Substitutions at the interface of a nanobody designed against ComR

The starting design is a nanobody (VHH) modelled against a largely helical surface of the HTH-type transcriptional repressor ComR from Pseudomonadota. All structures and binding effects described here are computed, and none has been measured.

Target sequence: MARPREFDEREVLLQAMRVFWSQGYESTSLTDLLKATGLSKSSLYDTFGNKRELFLAAFEIYQQERMRMLNIYLTSEATAYASISAFFNMVLEHARAEEKPFGCMSCNEAVEFGPHDLQVQQLIERDFLGIENAFVDAIERGKIDGSISESKDAKKIARFLMINHQGLQLMARANTEIERLEDALSVMLEALQ

Starting design: EVQLVESGGGLVKPGGSLRLSCAASGFTAFIYYMFWFRQAPGKEREFVSAIDMLGLILYADSVKGRFTISRDNAKNSLYLQMNSLRAEDTAVYYCVTSKNLEVDDDSYWGQGTLVTVSS

This is the structural model for those sequences.
């Protein structure tokens, strides 16, 4: 008995996300997406619409998974300072280990879509605000657990951390010498002391 | 068909190093949560390390600073570099994949590779 092919929409989105994350929106062909997802054109488009709609859905999955990851790290150690340090040291460890890191998809797409795509800009701004708020929450926990001085302006420091996180990801993607990233991180962590 | 095949285990003296490999087939490993777990004789399975699709890396406290998880997306493979090995690291090491961060009954486990740390 022949049965319709079943597919997991989330798994399809994750496959598409990988392609878009590694290659960017414009550089990704339909053929790339069909190969990565294992779907026919009709199945892919009947489910997700067009390339842009598929991209937006895949981008949302990226953002959700990245926030889950960040929140896990920011609560992973005994103190908030240690947790923030662990997150950024993981970023550097990834940069040391990966020959061709994909960077941060939100940062990559900010460059690709530039100032001209308002819908994508709004999704990126929402994502960056989420990251900022996660750092605010972690810094405030650090004030409570004693690992971060109560005198620190959590919002200003969180904005600094968020922006520099994107800079680290961008420079790692540009295959920048790891010592430069190490120096930048050292200074960033001093801001928490 | 999902398959995970671990290799690289063996006998090593305390302070030594080993590199474990896990070859994945039948799926794209980097779109899942990938784990190393271990089980010492007579003990429960224990989390060792994890890496997710975005490069989040987690370690158990007992292995931090000594073990390094990594992956090679082109080879669809997961690795565990184990340095400064101790007797308590003796265990069967398992490669595990899951669609969720929590390992559950729907997760896939390899058959394991034995690591023995002994004088």

Residues are numbered sequentially along each chain, not by an antibody scheme. In the binder's CDR1, Ile31 lies against target Glu11, Leu14 and Gln15, and Phe30 against target Arg18, while Thr28, Tyr32 and Tyr33 form hydrogen bonds to target Gln15, Glu11 and Arg68, respectively. CDR2 presents the nonpolar Met53, Leu54, Leu56 and Leu58 to a surface that includes target Met17, Trp21, Tyr62, Met69, Ile72 and Tyr73. Binder Lys64, in the framework, and Lys99, in CDR3, form salt bridges with target Glu77 and Asp8. This design is the initial running best, and each candidate is built on and compared with the running best of the moment.

1. The candidate I31Y+M53A is predicted to bind far more weakly than the starting design. Binder Ile31 and Met53 both contact target Leu14, and Met53 also reaches target Met17 and Glu65. The candidate cannot be placed reliably on the target. A bulky ring in CDR1 or a truncated side chain in CDR2 could each spoil the fit, but their effects are not separated.

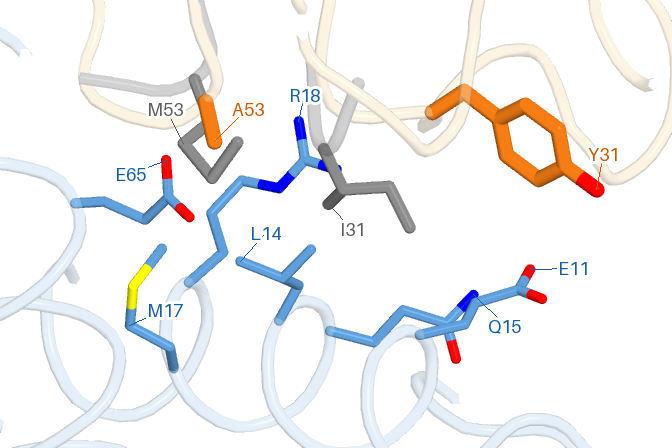
I31Y+M53A near target Glu11, Leu14, Gln15, Met17 and Glu65, with old side chains in gray, new ones in orange and target residues in blue. Each close-up shows one of several predicted models, with close polar atoms joined by dashes; the text goes by what most predictions agree on, which may be fewer bonds.

2. For L54H+L58T, both in CDR2, the predicted effect is strongly negative. In the running best, binder Leu54 rests among target Trp21, Tyr62, Glu65 and Arg66, and binder Leu58 covers target Ile72 and Tyr73. No dependable complex emerges with the replacements, which may be too polar for these partly aromatic patches.

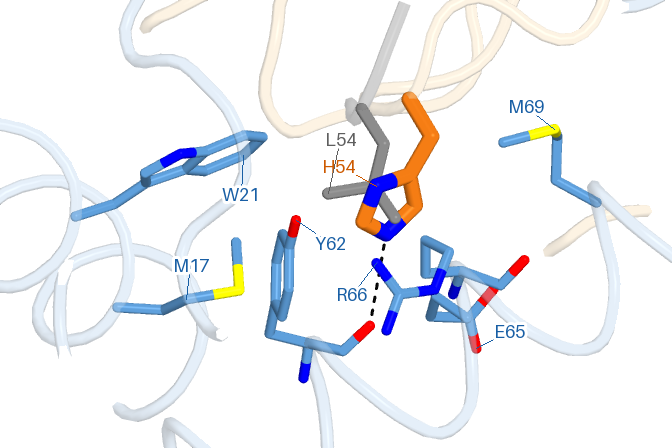
L54H among target Met17, Trp21, Tyr62, Glu65, Arg66 and Met69.

3. The single CDR1 substitution F30P is predicted to weaken binding greatly. It removes the ring that lies against target Arg18 and leaves the binding orientation uncertain. Proline also restricts the backbone and lacks an amide hydrogen, so a distorted loop may matter more than the missing ring.

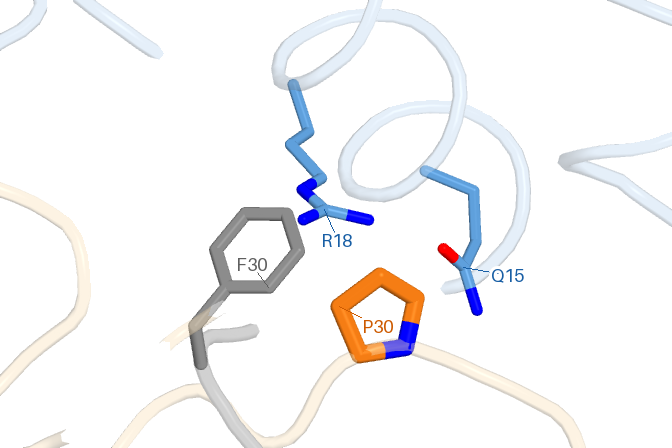
F30P beside target Gln15 and Arg18, with the candidate superimposed on the earlier design's pose.

4. With Y32D+L56R, the nanobody is predicted to bind much more weakly. The substitutions remove the binder tyrosine that bonds to target Glu11 and the leucine that meets target Met69, Ile72 and Tyr73, and no trustworthy arrangement is found. Aspartate might be repelled by the glutamate, and arginine would bring charge to a nonpolar patch.

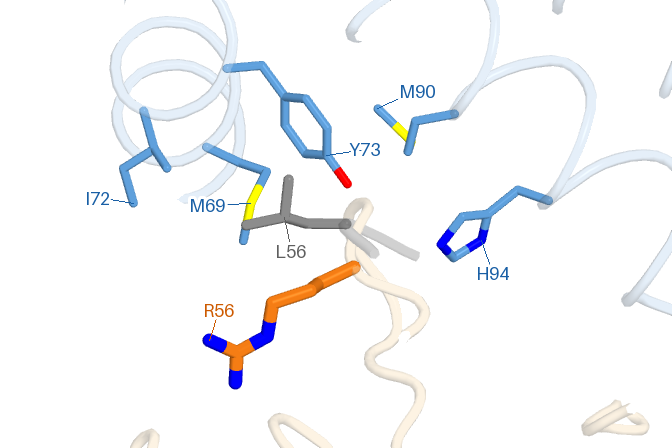
L56R near target Met69, Ile72, Tyr73, Met90 and His94.

5. D52N+N100E is predicted to bind more tightly and becomes the running best. Neither original residue has a persistent target contact, whereas binder Asn52 in CDR2 now meets target Met69, and binder Glu100 in CDR3 forms a salt bridge with target Arg68. The binder's leucines adjust as well: Leu54 gains target Met17, Leu58 gains target Met69, and Leu56 exchanges target Tyr73 for Met90. Removing a negative charge near target Glu65 may help, as may the new ion pair, but neither substitution is tested alone.

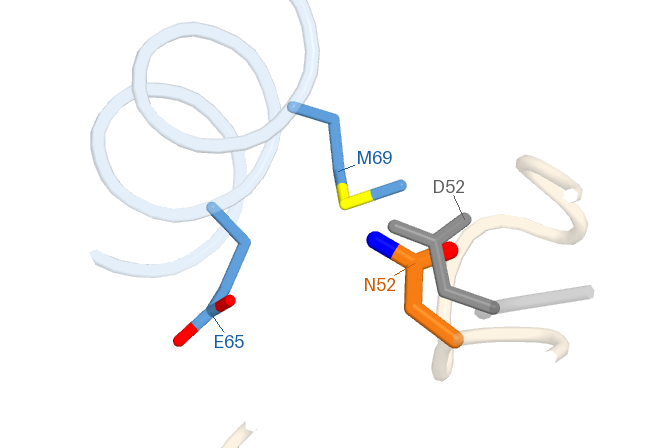
D52N beside target Glu65 and Met69.

6. The CDR1 pair T28H+I31R has a large negative predicted effect. Binder His28 loses the threonine's hydrogen bond to target Gln15, and binder Arg31 retains Gln15 but gives up target Glu11 and Leu14. A new backbone hydrogen bond between binder Leu54 and target His94 evidently does not offset the reduced contact in CDR1.

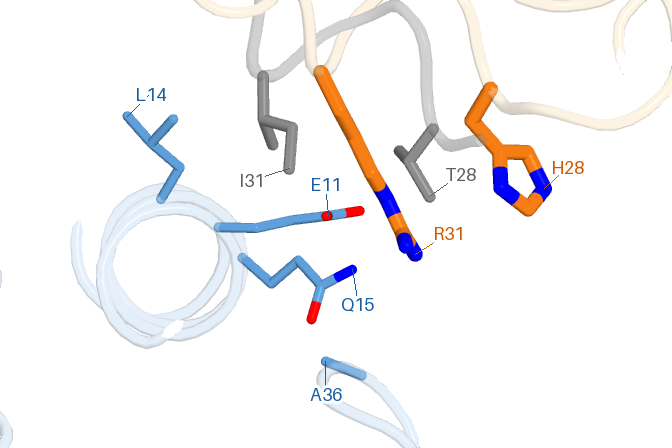
T28H+I31R with target Glu11, Leu14, Gln15 and Ala36.

7. Y32W+Y33Q is predicted to bind far more weakly than the running best. Binder Tyr32 hydrogen-bonds to target Glu11, and binder Tyr33 at this stage bonds to both target Glu65 and Arg68. Their replacements only graze the respective glutamates, although binder Leu101 gains contact with target Arg68. The lost hydrogen bonds are a likely cause, since neither new side chain reproduces the position of a tyrosine hydroxyl.

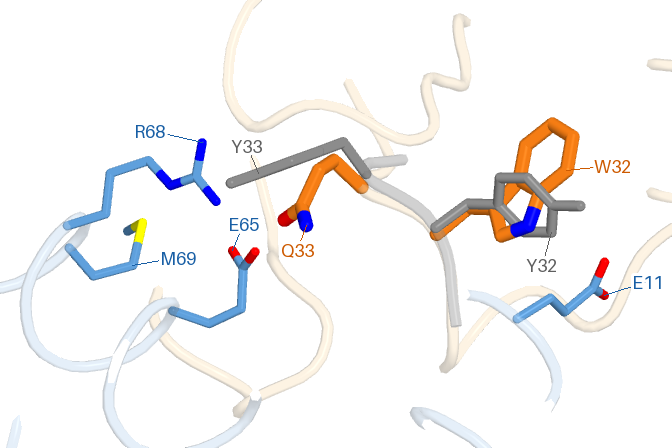
Y32W+Y33Q near target Glu11, Glu65, Arg68 and Met69.

8. The predicted effect of F30I+Y32E is negative. The nanobody shifts, and binder residue 30 leaves target Arg18 for Glu11, Leu14 and Gln15, making a backbone hydrogen bond to Glu11. Binder Glu32 pairs with target Arg10 and touches Leu14 instead of bonding to Glu11, and CDR2 gains contacts with target Tyr73 and Glu93. However, binder Ile31 loses target Glu11 and Leu14, and binder Tyr33 loses its bond to target Glu65, so the new interactions seem to be worth less than those they displace.

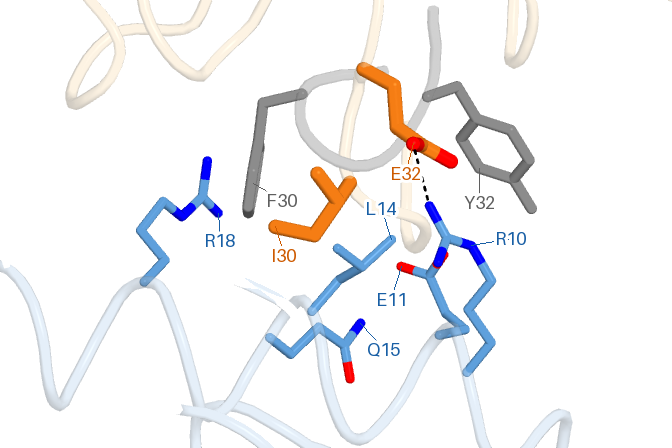
F30I+Y32E with target Arg10, Glu11, Leu14, Gln15 and Arg18.

9. Much weaker binding is predicted for N52R+L56I. In the running best, both of these CDR2 residues contact target Met69, and binder Leu56 also reaches target Met90. The candidate has no well-defined placement, so the cause is uncertain. A long cation near target Arg68 may be unfavorable, and isoleucine, which branches close to the backbone, may fit poorly.

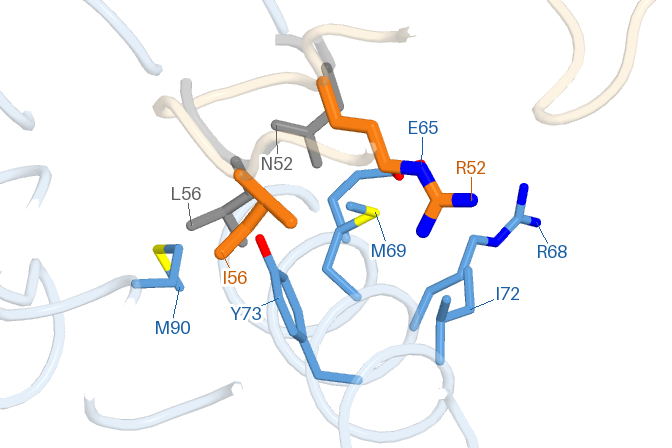
N52R+L56I superimposed on the earlier design's pose, near target Glu65, Arg68, Met69 and Met90.

10. F30N+I31L has a positive predicted effect, and both substitutions are carried forward. Binder Asn30 only brushes target Arg18, where phenylalanine made fuller contact, while binder Leu31 keeps the isoleucine's partners, target Glu11, Leu14 and Gln15. A backbone hydrogen bond appears between binder Met53 and target Arg18. The smaller residue may free the arginine to make this bond, or leucine may fit the helix better, and the pair does not distinguish these explanations.

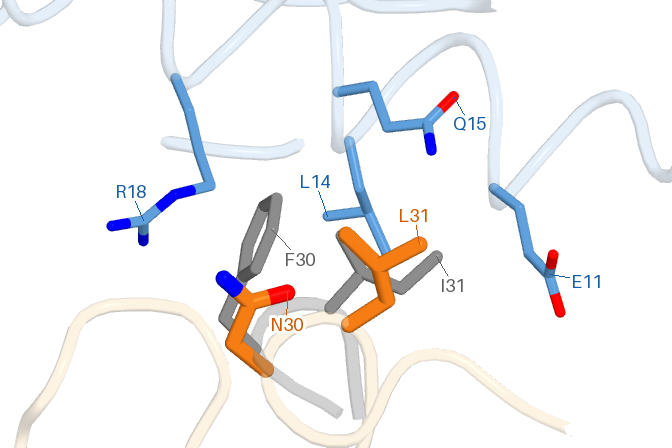
F30N+I31L beside target Glu11, Leu14, Gln15 and Arg18.

11. Y33R alone is predicted to bind far more weakly. Binder Tyr33 bonds to both target Glu65 and Arg68, as suits a hydroxyl that can donate and accept hydrogen bonds. Arginine forms a salt bridge with the glutamate but lies close to target Arg10 and Arg68. Repulsion and the loss of the tyrosine's bonds probably outweigh the ion pair.

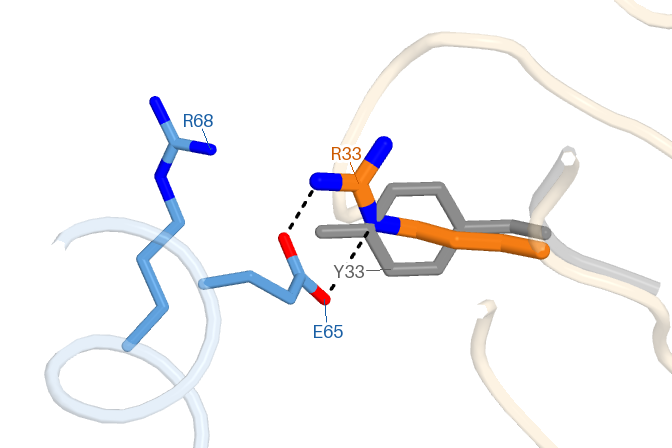
Y33R with target Glu65 and Arg68.

12. The CDR2 substitution L56M is predicted to tighten binding and is retained in the running best. Binder Leu56 by now contacts only target Met69, whereas methionine reaches target Arg66, Met69 and Met90. Elsewhere, binder Asn30 settles against target Arg18, binder Tyr33 lies against target Glu65, and binder Asn52 gains a hydrogen bond to the same glutamate. The longer, unbranched side chain appears to fill this site better and may let both loops sit closer.

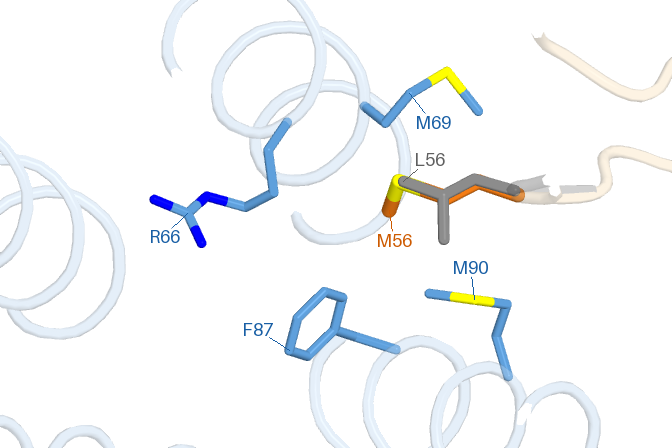
L56M among target Arg66, Met69, Phe87 and Met90.

13. Y32R+M56D is predicted to bind more weakly. Binder Arg32 replaces the tyrosine's hydrogen bond and packing at target Glu11 with a salt bridge, and binder Leu101 gains target Arg68. Binder Asp56 keeps target Met69 but loses Arg66 and Met90. A short, charged side chain among methionines is a plausible cost, although Arg32 may also contribute.

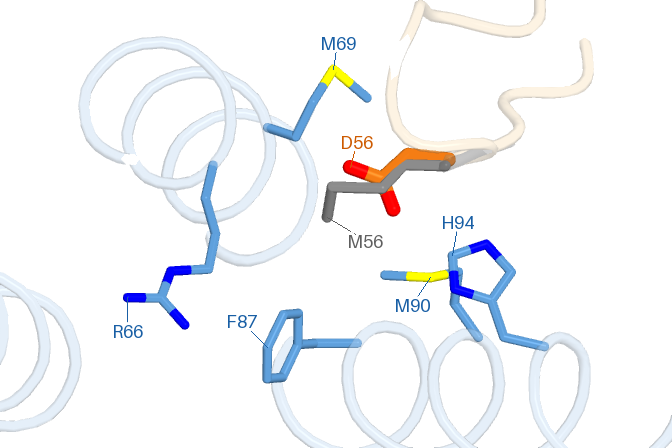
M56D near target Arg66, Met69, Phe87, Met90 and His94.

14. For L31Y, the predicted effect is negative. Like leucine, binder Tyr31 contacts target Leu14 and Gln15, but it exchanges target Glu11 for Arg18. Because this is the only substitution, it suggests that leucine suits this part of the helix better than a large aromatic ring does.

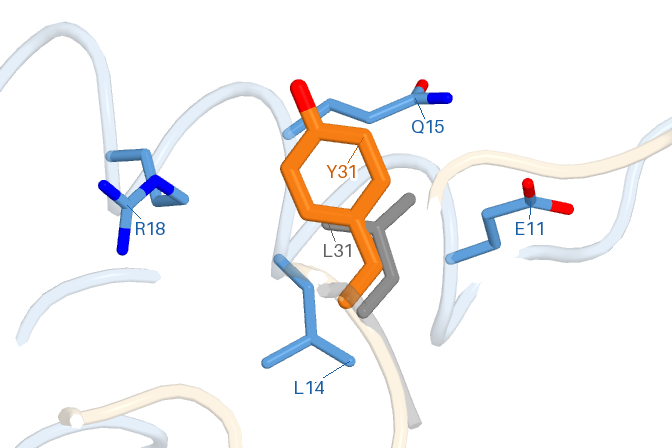
L31Y beside target Glu11, Leu14, Gln15 and Arg18.

15. The candidate N30H+Y33H is predicted to bind more weakly than the running best. Binder His30 adds a hydrogen bond to target Arg18, but the backbone bond between that arginine and binder Met53 disappears. Binder His33 makes only marginal contact with target Glu65 and none of the tyrosine's hydrogen bonds, perhaps because it is too short. New contacts from binder Leu101 to target Arg68 and Met69 do not compensate.

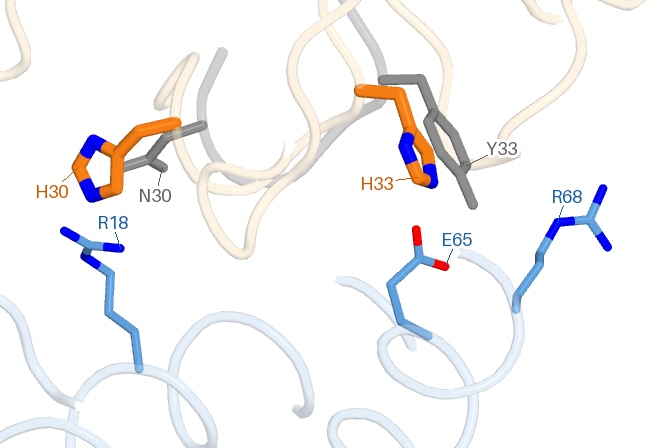
N30H+Y33H with target Arg18, Glu65 and Arg68.

16. L31V+L58Y has a strongly negative predicted effect. Binder Val31 trades target Glu11 for Arg18, and binder Tyr58 keeps target Met69 and Tyr73 but loses Ile72. Target Glu65 also loses its packing against binder Tyr33 and its hydrogen bond with binder Asn52. The altered side-chain sizes may therefore disturb how both loops sit, though neither substitution can be singled out.

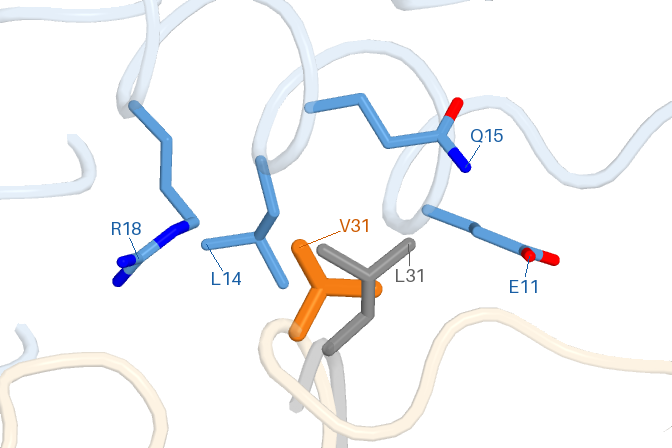
L31V near target Glu11, Leu14, Gln15 and Arg18.

17. With Y33K+L54F, binding is predicted to be far weaker. The running best uses Tyr33 to bridge target Glu65 and Arg68, and Leu54 to occupy a site lined by target Met17, Trp21, Tyr62, Glu65 and Arg66. The candidate yields no reliable complex. Lysine could meet the repulsion inferred for Y33R, and phenylalanine may be too bulky for the leucine's site.

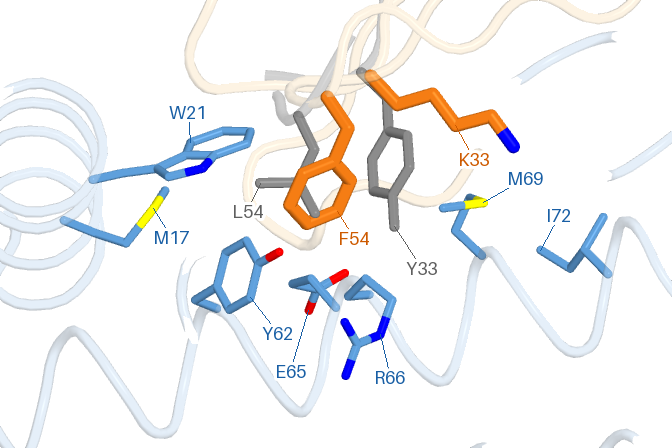
Y33K+L54F among target Met17, Trp21, Tyr62, Glu65, Arg66 and Met69.

18. G55S leaves predicted binding essentially unchanged, and the running best keeps glycine. Either residue at this CDR2 position makes only glancing contact with target His94, so the added hydroxyl seems to be tolerated without finding a useful partner.

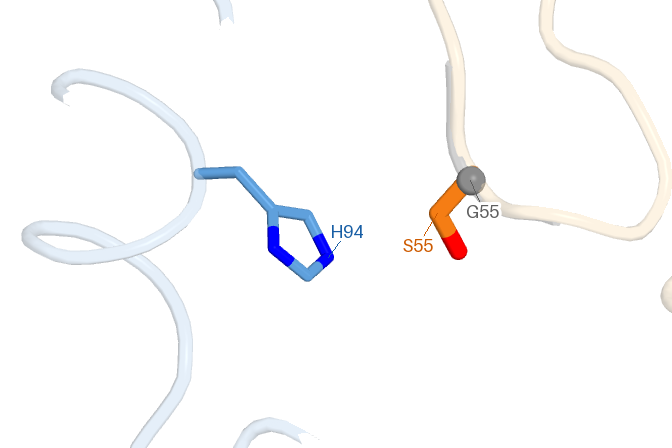
G55S beside target His94.

The best design overall is candidate 12, which carries F30N+I31L+D52N+L56M+N100E. It is predicted to bind far more tightly than the starting design, and its interface is modelled with confidence.

Final design: EVQLVESGGGLVKPGGSLRLSCAASGFTANLYYMFWFRQAPGKEREFVSAINMLGMILYADSVKGRFTISRDNAKNSLYLQMNSLRAEDTAVYYCVTSKELEVDDDSYWGQGTLVTVSS

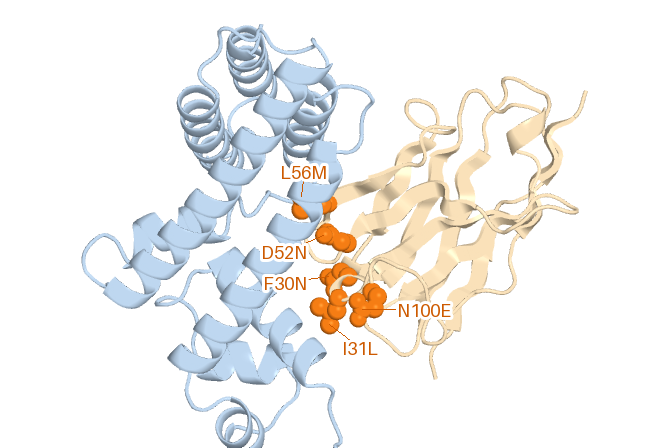
The whole final complex, with the target in pale blue, the binder in pale orange and the side chains that differ from the start as orange spheres.

Against ComR, the predictions favor a nonpolar CDR2 surface: binder Leu54 beside target Trp21 and Tyr62, binder Leu58 over target Met69, Ile72 and Tyr73, and a flexible methionine at binder position 56 reaching target Met90. The methionine's benefit is isolated, whereas support for the leucines and for binder Met53 comes from paired substitutions. In CDR1, the predictions favor leucine at position 31 against target Glu11, Leu14 and Gln15, and tyrosine at position 33 between target Glu65 and Arg68. Binder Tyr32, bonded to target Glu11, also appears worth keeping, although it is never varied alone.

Around this core, the favored binder has neutral asparagines at positions 30 and 52, backbone hydrogen bonds from Met53 and Ile57 to target Arg18 and Tyr73, and the salt bridges of its Lys64 and Lys99. The role of binder Glu100 is less certain, since its salt bridge is not among the final contacts, and binder Arg71 lies near the like charge of target Arg18, with untested consequences. The predictions argue against proline at binder position 30, tyrosine at 31 and positive charge at 33, and more tentatively against charge at 56 or polar or bulky replacements at 54 and 58. They do not favor adding a salt bridge at the expense of existing packing and hydrogen bonds.